# Mutating a nanobody against an integrating conjugative element protein

The target was an integrating conjugative element protein from Enterobacterales.

Target sequence: SMGLPVETPEMTPGKVDDRALHLPGIGALYLVGDDPLSREWLTQHAARLKAMNAAGMVVNVKSDAGLQALQALAQGGLLSPASGTDLAVRLRLSHYPVLITETGLSQQVK

Starting nanobody, numbered sequentially like the target: QVQLVESGGGLVQAEGSLRLSCLVSGDIPFIFYMGWYRQAPGKQREFVARIKFNGGTEYADSVRGRFTISKDNSKKTLYLQMGSLQPEDTAVYYCRLSSFGSYWGQGTQVTVSS

A model of the two together, with the target as the first chain:
């Protein structure tokens, strides 16, 4: 079951350079926090993320109100709190927002 | 180490139903998706159904409309509800957890008699 807060000490808001990956079966997954950069990014990209059926993770969030505000920005797309620590360690990823697909990761949503 | 244990298999007559369960325990990694695969004697393991992190589901054409995948996060359990079973569904059914690697259960036998 889920409890708040959710924290991912390994990750902070910031720039993410594009990188090729090979993750068959992952689909489309994006990571955000409850910070202003994540909110701006989600506002800008929510429709595209929903159209690709991307699953969203809120990897740092303190309260139900913060989570609900982010979910409202997702325009009906699924956005759930979850620790990003395993992803951060395995992908050597330090920052969000970021979109992760079977072939790579990018802060741009195409 | 994550562990996957299937249960609920058995012998059932054609047109019958079974519900398979897969209990996830141990050191559970981030789950990209979970699913069910099956392997009939002399055949390759084939995809049956999966459920993604976002709740979206996919089914093999041969089972669409007859099987339903679901999960219960509080019980850490994946389910496969199988209805309208036919002898062609006879196989060992395996639970799969996809993360950075693949993790498989030991399988549970489903045998459908005519």

All structures and binding changes here were computed, not measured.

## Asn54→Tyr

Adding Asn54→Tyr to the binder was predicted to make binding much weaker. In CDR2, Asn54 had hydrogen-bonded to the backbone of target Asn53, whereas the mutant could not be placed reliably on the target. A bulky ring probably could not reproduce that short polar link. The starting design remained the baseline.

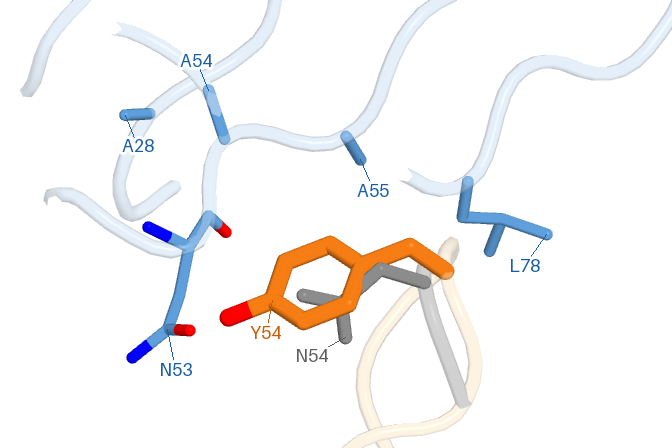
Asn54→Tyr laid onto the earlier pose near target Asn53, Ala54 and Ala55, with the old side chain gray, the new one orange and target residues blue. Throughout, dashed lines are the polar contacts of just the one model drawn; a bond that most other predictions lack is treated as absent in the text.

## Phe100→Trp

With Phe100→Trp in the binder, predicted affinity rose. This CDR3 residue lay against target Leu23, Leu87, Arg90 and Leu91, the last three in a helix. Tryptophan kept all those contacts and added a hydrogen bond to target Asp86. Its ring carries an NH donor that phenylalanine lacks, which plausibly suited a hydrophobic patch with an acid at its edge. This mutant became the baseline.

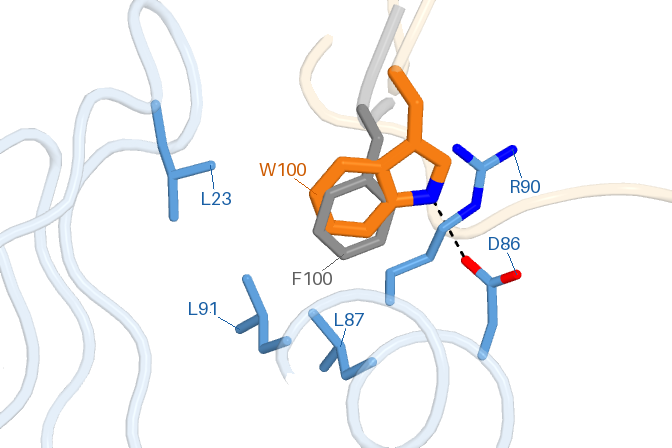
Phe100→Trp with target Leu23, Asp86, Leu87, Arg90 and Leu91.

## Pro29→Glu

When Pro29→Glu was modeled, the complex was strongly destabilized. The CDR1 proline had only grazed target Asp86, but glutamate pressed a like charge against it. Next door, binder Phe30 lost its backbone hydrogen bond to Asp86 and its contacts with target Ile26 and Leu87. New packing of binder Asn54 against target Ala55, and of binder Trp100 against Asp86, did not compensate. Repulsion was a likely cause, perhaps along with the loss of proline's rigidity. The mutation was dropped.

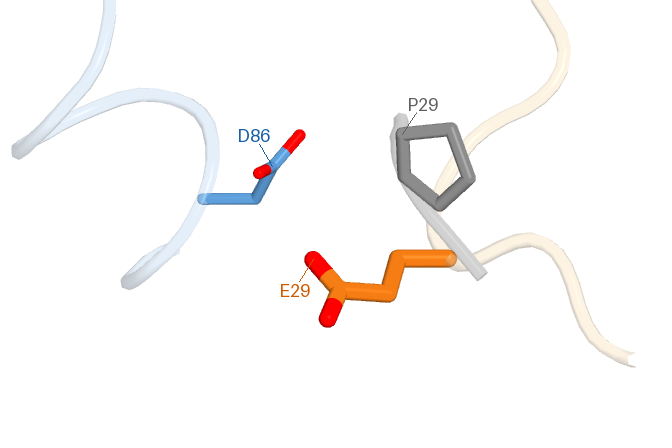
Pro29→Glu beside target Asp86.

## Asn54→Lys + Trp100→Ser

Adding Asn54→Lys + Trp100→Ser was expected to weaken binding greatly, and no dependable pose emerged. Serine was presumably too small to cover the target leucines as tryptophan had, while lysine put a long, charged chain in place of the asparagine that bonded to the target backbone. Either could have been responsible, and neither was kept.

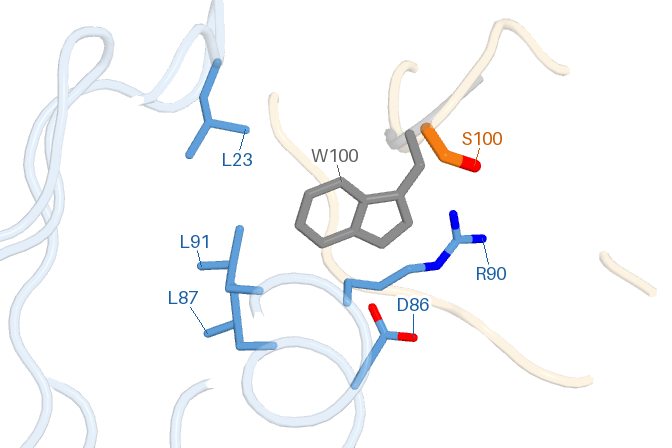
Trp100→Ser laid onto the earlier pose, with target Leu23, Asp86, Leu87, Arg90 and Leu91.

## Asn54→Leu + Trp100→Phe

Putting Asn54→Leu + Trp100→Phe into the binder sent predicted affinity far down and left the docking uncertain. Phenylalanine gave up the hydrogen bond to target Asp86, but the starting design had formed an interface with that same residue. This pointed to Leu54, which resembles asparagine in size but has no side-chain group to bond with the backbone of target Asn53. The baseline stood.

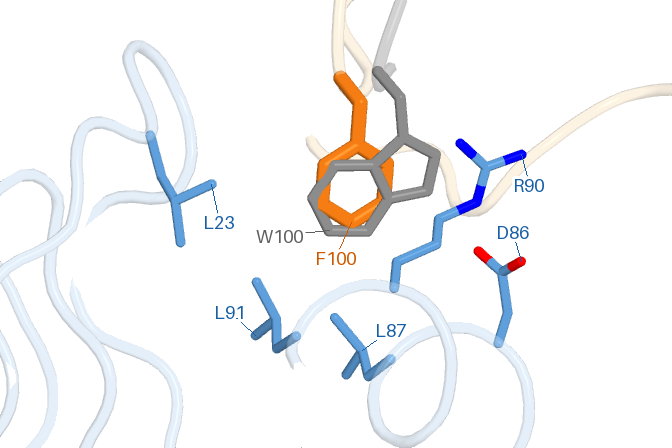
Trp100→Phe with target Leu23, Asp86, Leu87, Arg90 and Leu91.

## Tyr33→Ala

When Tyr33→Ala was modeled, the complex was destabilized. The CDR1 tyrosine had rested on target Gly25, whereas alanine only brushed Gly25 and Ile26, and the binder shifted. Binder Phe32 picked up target Leu29 and Leu87, and binder Lys52 bonded to the backbone of target Asn53. However, binder Phe30 lost target Ile26, Leu29 and its hydrogen bond to Asp86. Glycine leaves the backbone exposed, and a flat ring lying there may have steadied the whole pose. Tyrosine was retained.

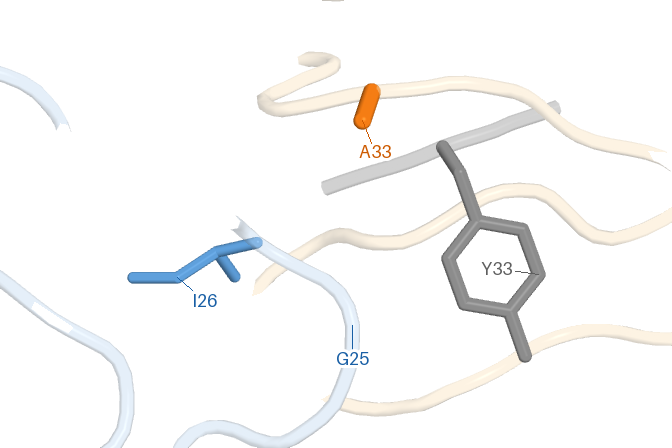
Tyr33→Ala beside target Gly25 and Ile26.

## Phe32→Ile + Tyr33→Val

Adding Phe32→Ile + Tyr33→Val was predicted to make binding far weaker, with no settled arrangement of the two proteins. In the baseline, binder Phe32 touched target Leu23, Gly25 and Ile26, and Tyr33 also covered Gly25. The branched replacements were hydrophobic but probably lacked the reach and flat faces to cover this loop. Their separate effects were unresolved, and both were discarded.

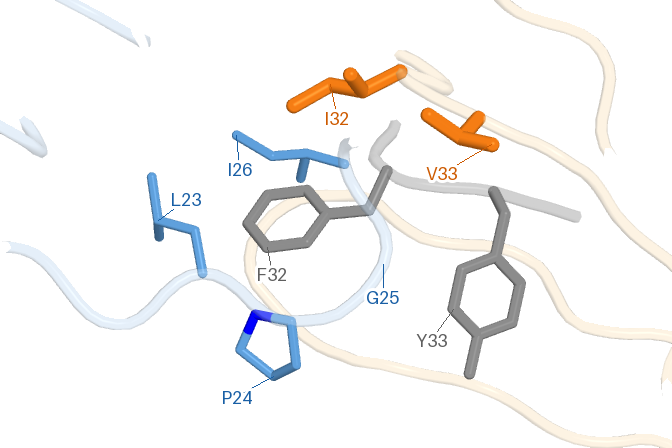
Phe32→Ile + Tyr33→Val with target Leu23, Pro24, Gly25 and Ile26.

## Phe32→Leu

With Phe32→Leu alone, predicted affinity fell steeply. The ring's contacts with target Leu23, Gly25 and Ile26 gave way to an ill-defined complex. Leucine is often a conservative substitute for phenylalanine, so this suggested that shape mattered here as well as hydrophobicity. The baseline was unchanged.

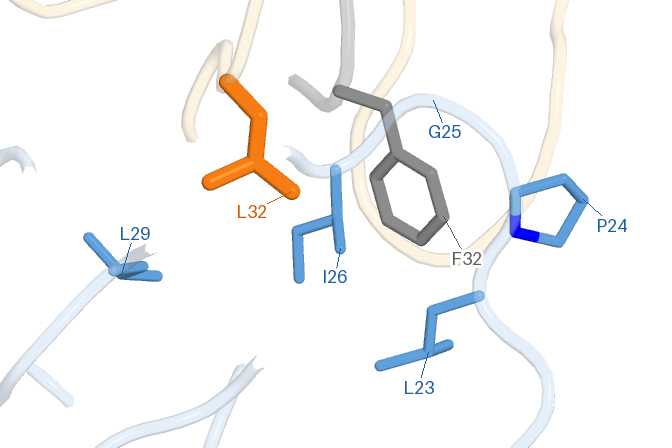
Phe32→Leu near target Leu23, Gly25, Ile26 and Leu29.

## Phe32→Tyr

When Phe32→Tyr was modeled, the complex was greatly destabilized and had no trustworthy binding mode. Tyrosine preserved the ring and added only a hydroxyl, which may have been crowded or left without a partner among the target's nonpolar residues. Together with the leucine result, this implied a close fit for phenylalanine, which stayed.

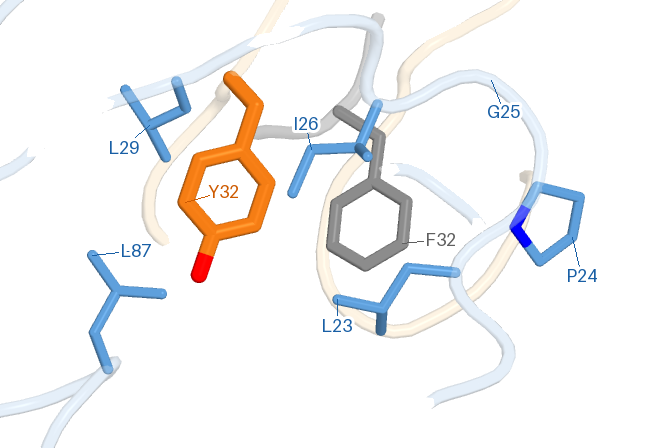
Phe32→Tyr near target Leu23, Gly25, Ile26, Leu29 and Leu87.

## Tyr33→Pro

Adding Tyr33→Pro was expected to make binding much weaker. Like alanine, proline removed the ring over target Gly25, but this time the binder's position could not be established. Proline also restricts the backbone and lacks an amide hydrogen, so it may have distorted the end of CDR1. It was not carried forward.

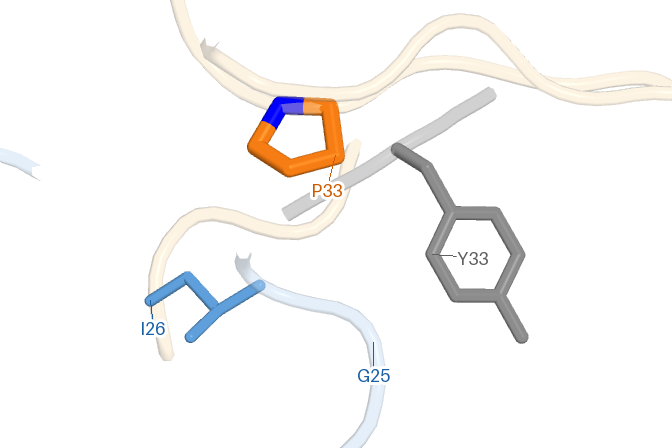
Tyr33→Pro beside target Gly25 and Ile26.

## Phe53→Pro

Putting Phe53→Pro into the binder lowered predicted affinity sharply, and no convincing pose remained. This CDR2 phenylalanine had covered Leu29, Ala55 and Met57 on the target's strands. Proline probably could not span that hydrophobic surface, and may also have misaligned the neighboring binder Asn54. The baseline stood.

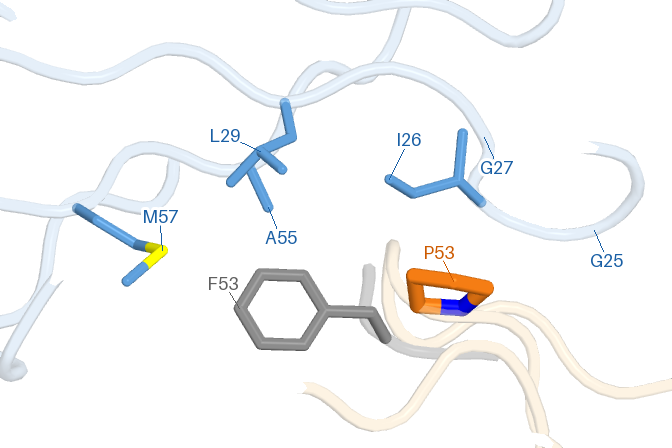
Phe53→Pro laid onto the earlier pose near target Leu29, Ala55 and Met57.

## Phe53→Trp

When Phe53→Trp was modeled, the complex was destabilized. Tryptophan kept target Leu29, Ala55 and Met57 and also reached Gly56, Ser80 and Ala82, so the contacts did not explain the loss. The larger ring may simply have fitted less comfortably. Touching more of the target did not guarantee a better prediction, and phenylalanine was retained.

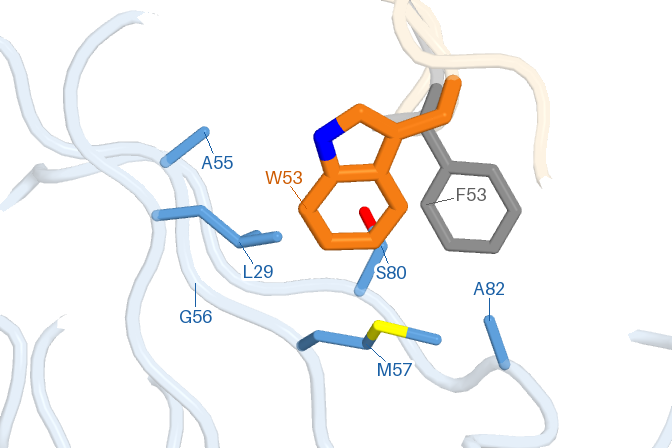
Phe53→Trp, with the old binder laid onto the new pose, near target Leu29, Ala55, Gly56, Met57, Ser80 and Ala82.

## Phe30→Tyr + Phe53→Asp

Adding Phe30→Tyr + Phe53→Asp was predicted to weaken binding severely, and the docking became unreliable. Binder Phe30 had nestled among target Ile26, Leu29, Met57, Asp86 and Leu87, with its backbone bonded to Asp86. The pair brought a hydroxyl to that mostly nonpolar site and a charge to the adjoining patch under binder Phe53. Burying either could have been costly, and both were dropped.

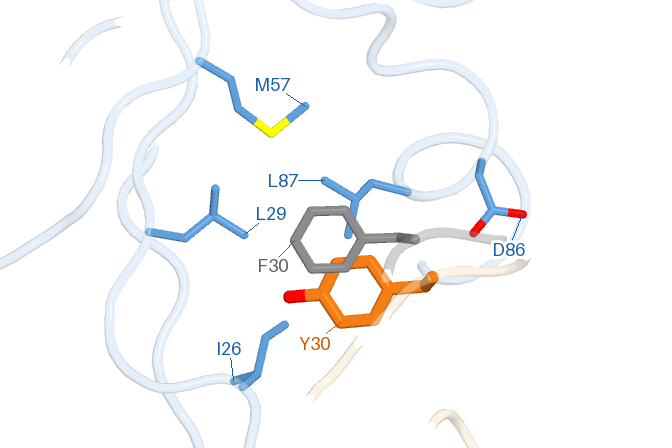
Phe30→Tyr laid onto the earlier pose among target Ile26, Leu29, Met57, Asp86 and Leu87.

## Glu58→Asp

With Glu58→Asp in the binder, predicted affinity rose. The mutation shortened a CDR2 side chain while keeping its negative charge. Neither residue touched the target consistently, so the contacts offered no explanation, though an indirect effect on the loop was possible. Asp58 joined Trp100 in the baseline.

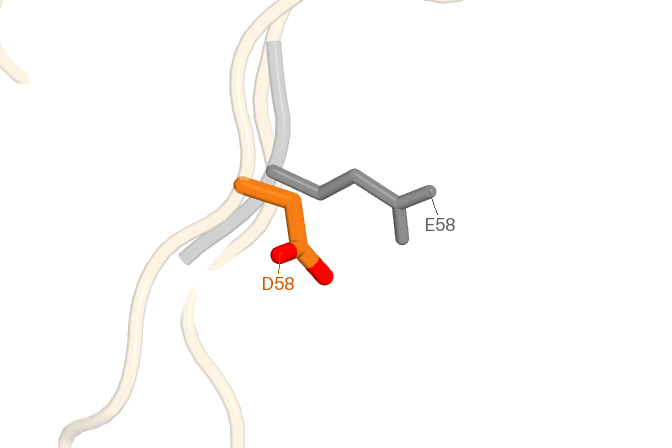
Glu58→Asp, with no target residue close enough to be drawn.

## Phe30→Leu + Phe32→Pro

When Phe30→Leu + Phe32→Pro was modeled, the complex was heavily destabilized and its geometry became uncertain. Two CDR1 rings went at once: Phe30 from between the target's loop, strands and helix, and Phe32 from beside target Leu23, Gly25 and Ile26. Earlier replacements of Phe32 had been damaging on their own, so this mutant said little about Leu30. Neither mutation was kept.

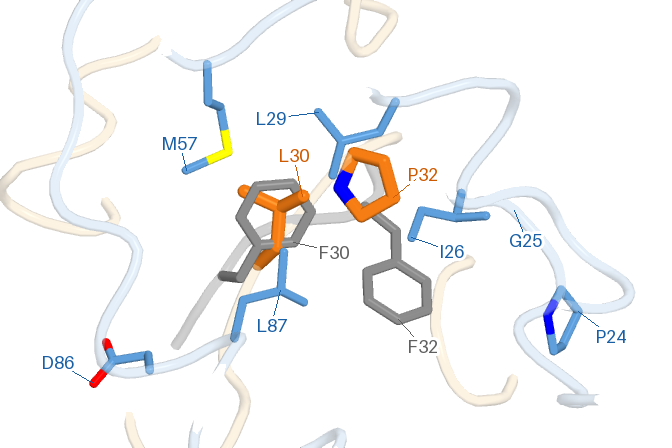
Phe30→Leu + Phe32→Pro near target Gly25, Ile26, Leu29, Met57, Asp86 and Leu87.

## Ser98→Arg + Gly101→Asp

Adding Ser98→Arg + Gly101→Asp was predicted to make binding tighter. Neither original CDR3 residue had made lasting contact with the target. Arginine, with its long reach and hydrogen-bond donors, bonded to the backbone of target Pro24, while Asp101 still made no persistent contact. The new bond was a plausible reason for the gain, but the mutations were never tested apart. Both entered the baseline.

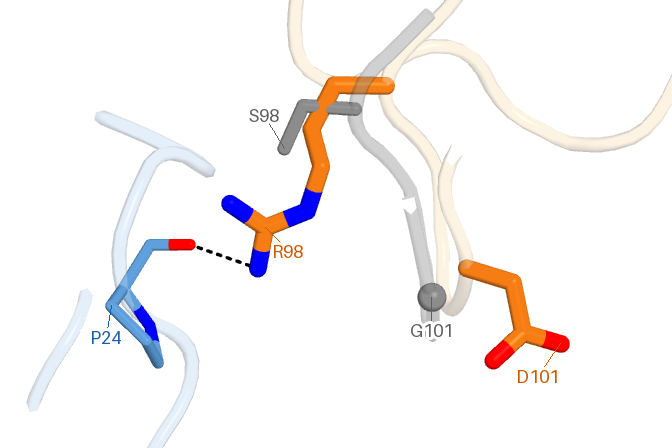
Ser98→Arg + Gly101→Asp with target Pro24.

## The final design

The best design combined Glu58→Asp + Ser98→Arg + Phe100→Trp + Gly101→Asp. Its predicted binding was far better than the starting nanobody's, and its interface was modeled with confidence.

Final sequence: QVQLVESGGGLVQAEGSLRLSCLVSGDIPFIFYMGWYRQAPGKQREFVARIKFNGGTDYADSVRGRFTISKDNSKKTLYLQMGSLQPEDTAVYYCRLRSWDSYWGQGTQVTVSS

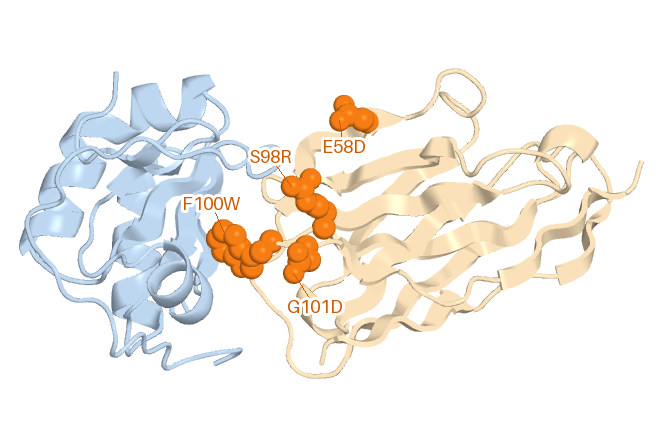
The final complex, with the target pale blue, the binder pale orange and the side chains that differ from the start as orange spheres.

## What this target wants from a binder

The predictions favored aromatic rings fitted closely to a hydrophobic surface. Binder Phe30 sat among target Ile26, Leu29, Met57 and Leu87, though it was never mutated alone. Phe32 and Tyr33 covered the loop around target Gly25, and Phe53 covered target Ala55 and Met57. At binder position 100, tryptophan was preferred, lying against the target's leucines and Arg90 while bonding to Asp86.

Other favored designs kept the hydrogen bonds from the binder's Phe30 backbone to target Asp86 and from binder Asn54 to the backbone of target Asn53. Binder Arg98, introduced with Asp101, added one to the backbone of target Pro24. Asp58 was preferred for reasons the contacts did not reveal.

The predictions argued against an acid at binder position 29 near target Asp86, against replacing Asn54, and against smaller residues or proline in place of the rings. Even close aromatic relatives, tyrosine at position 32 and tryptophan at 53, were disfavored.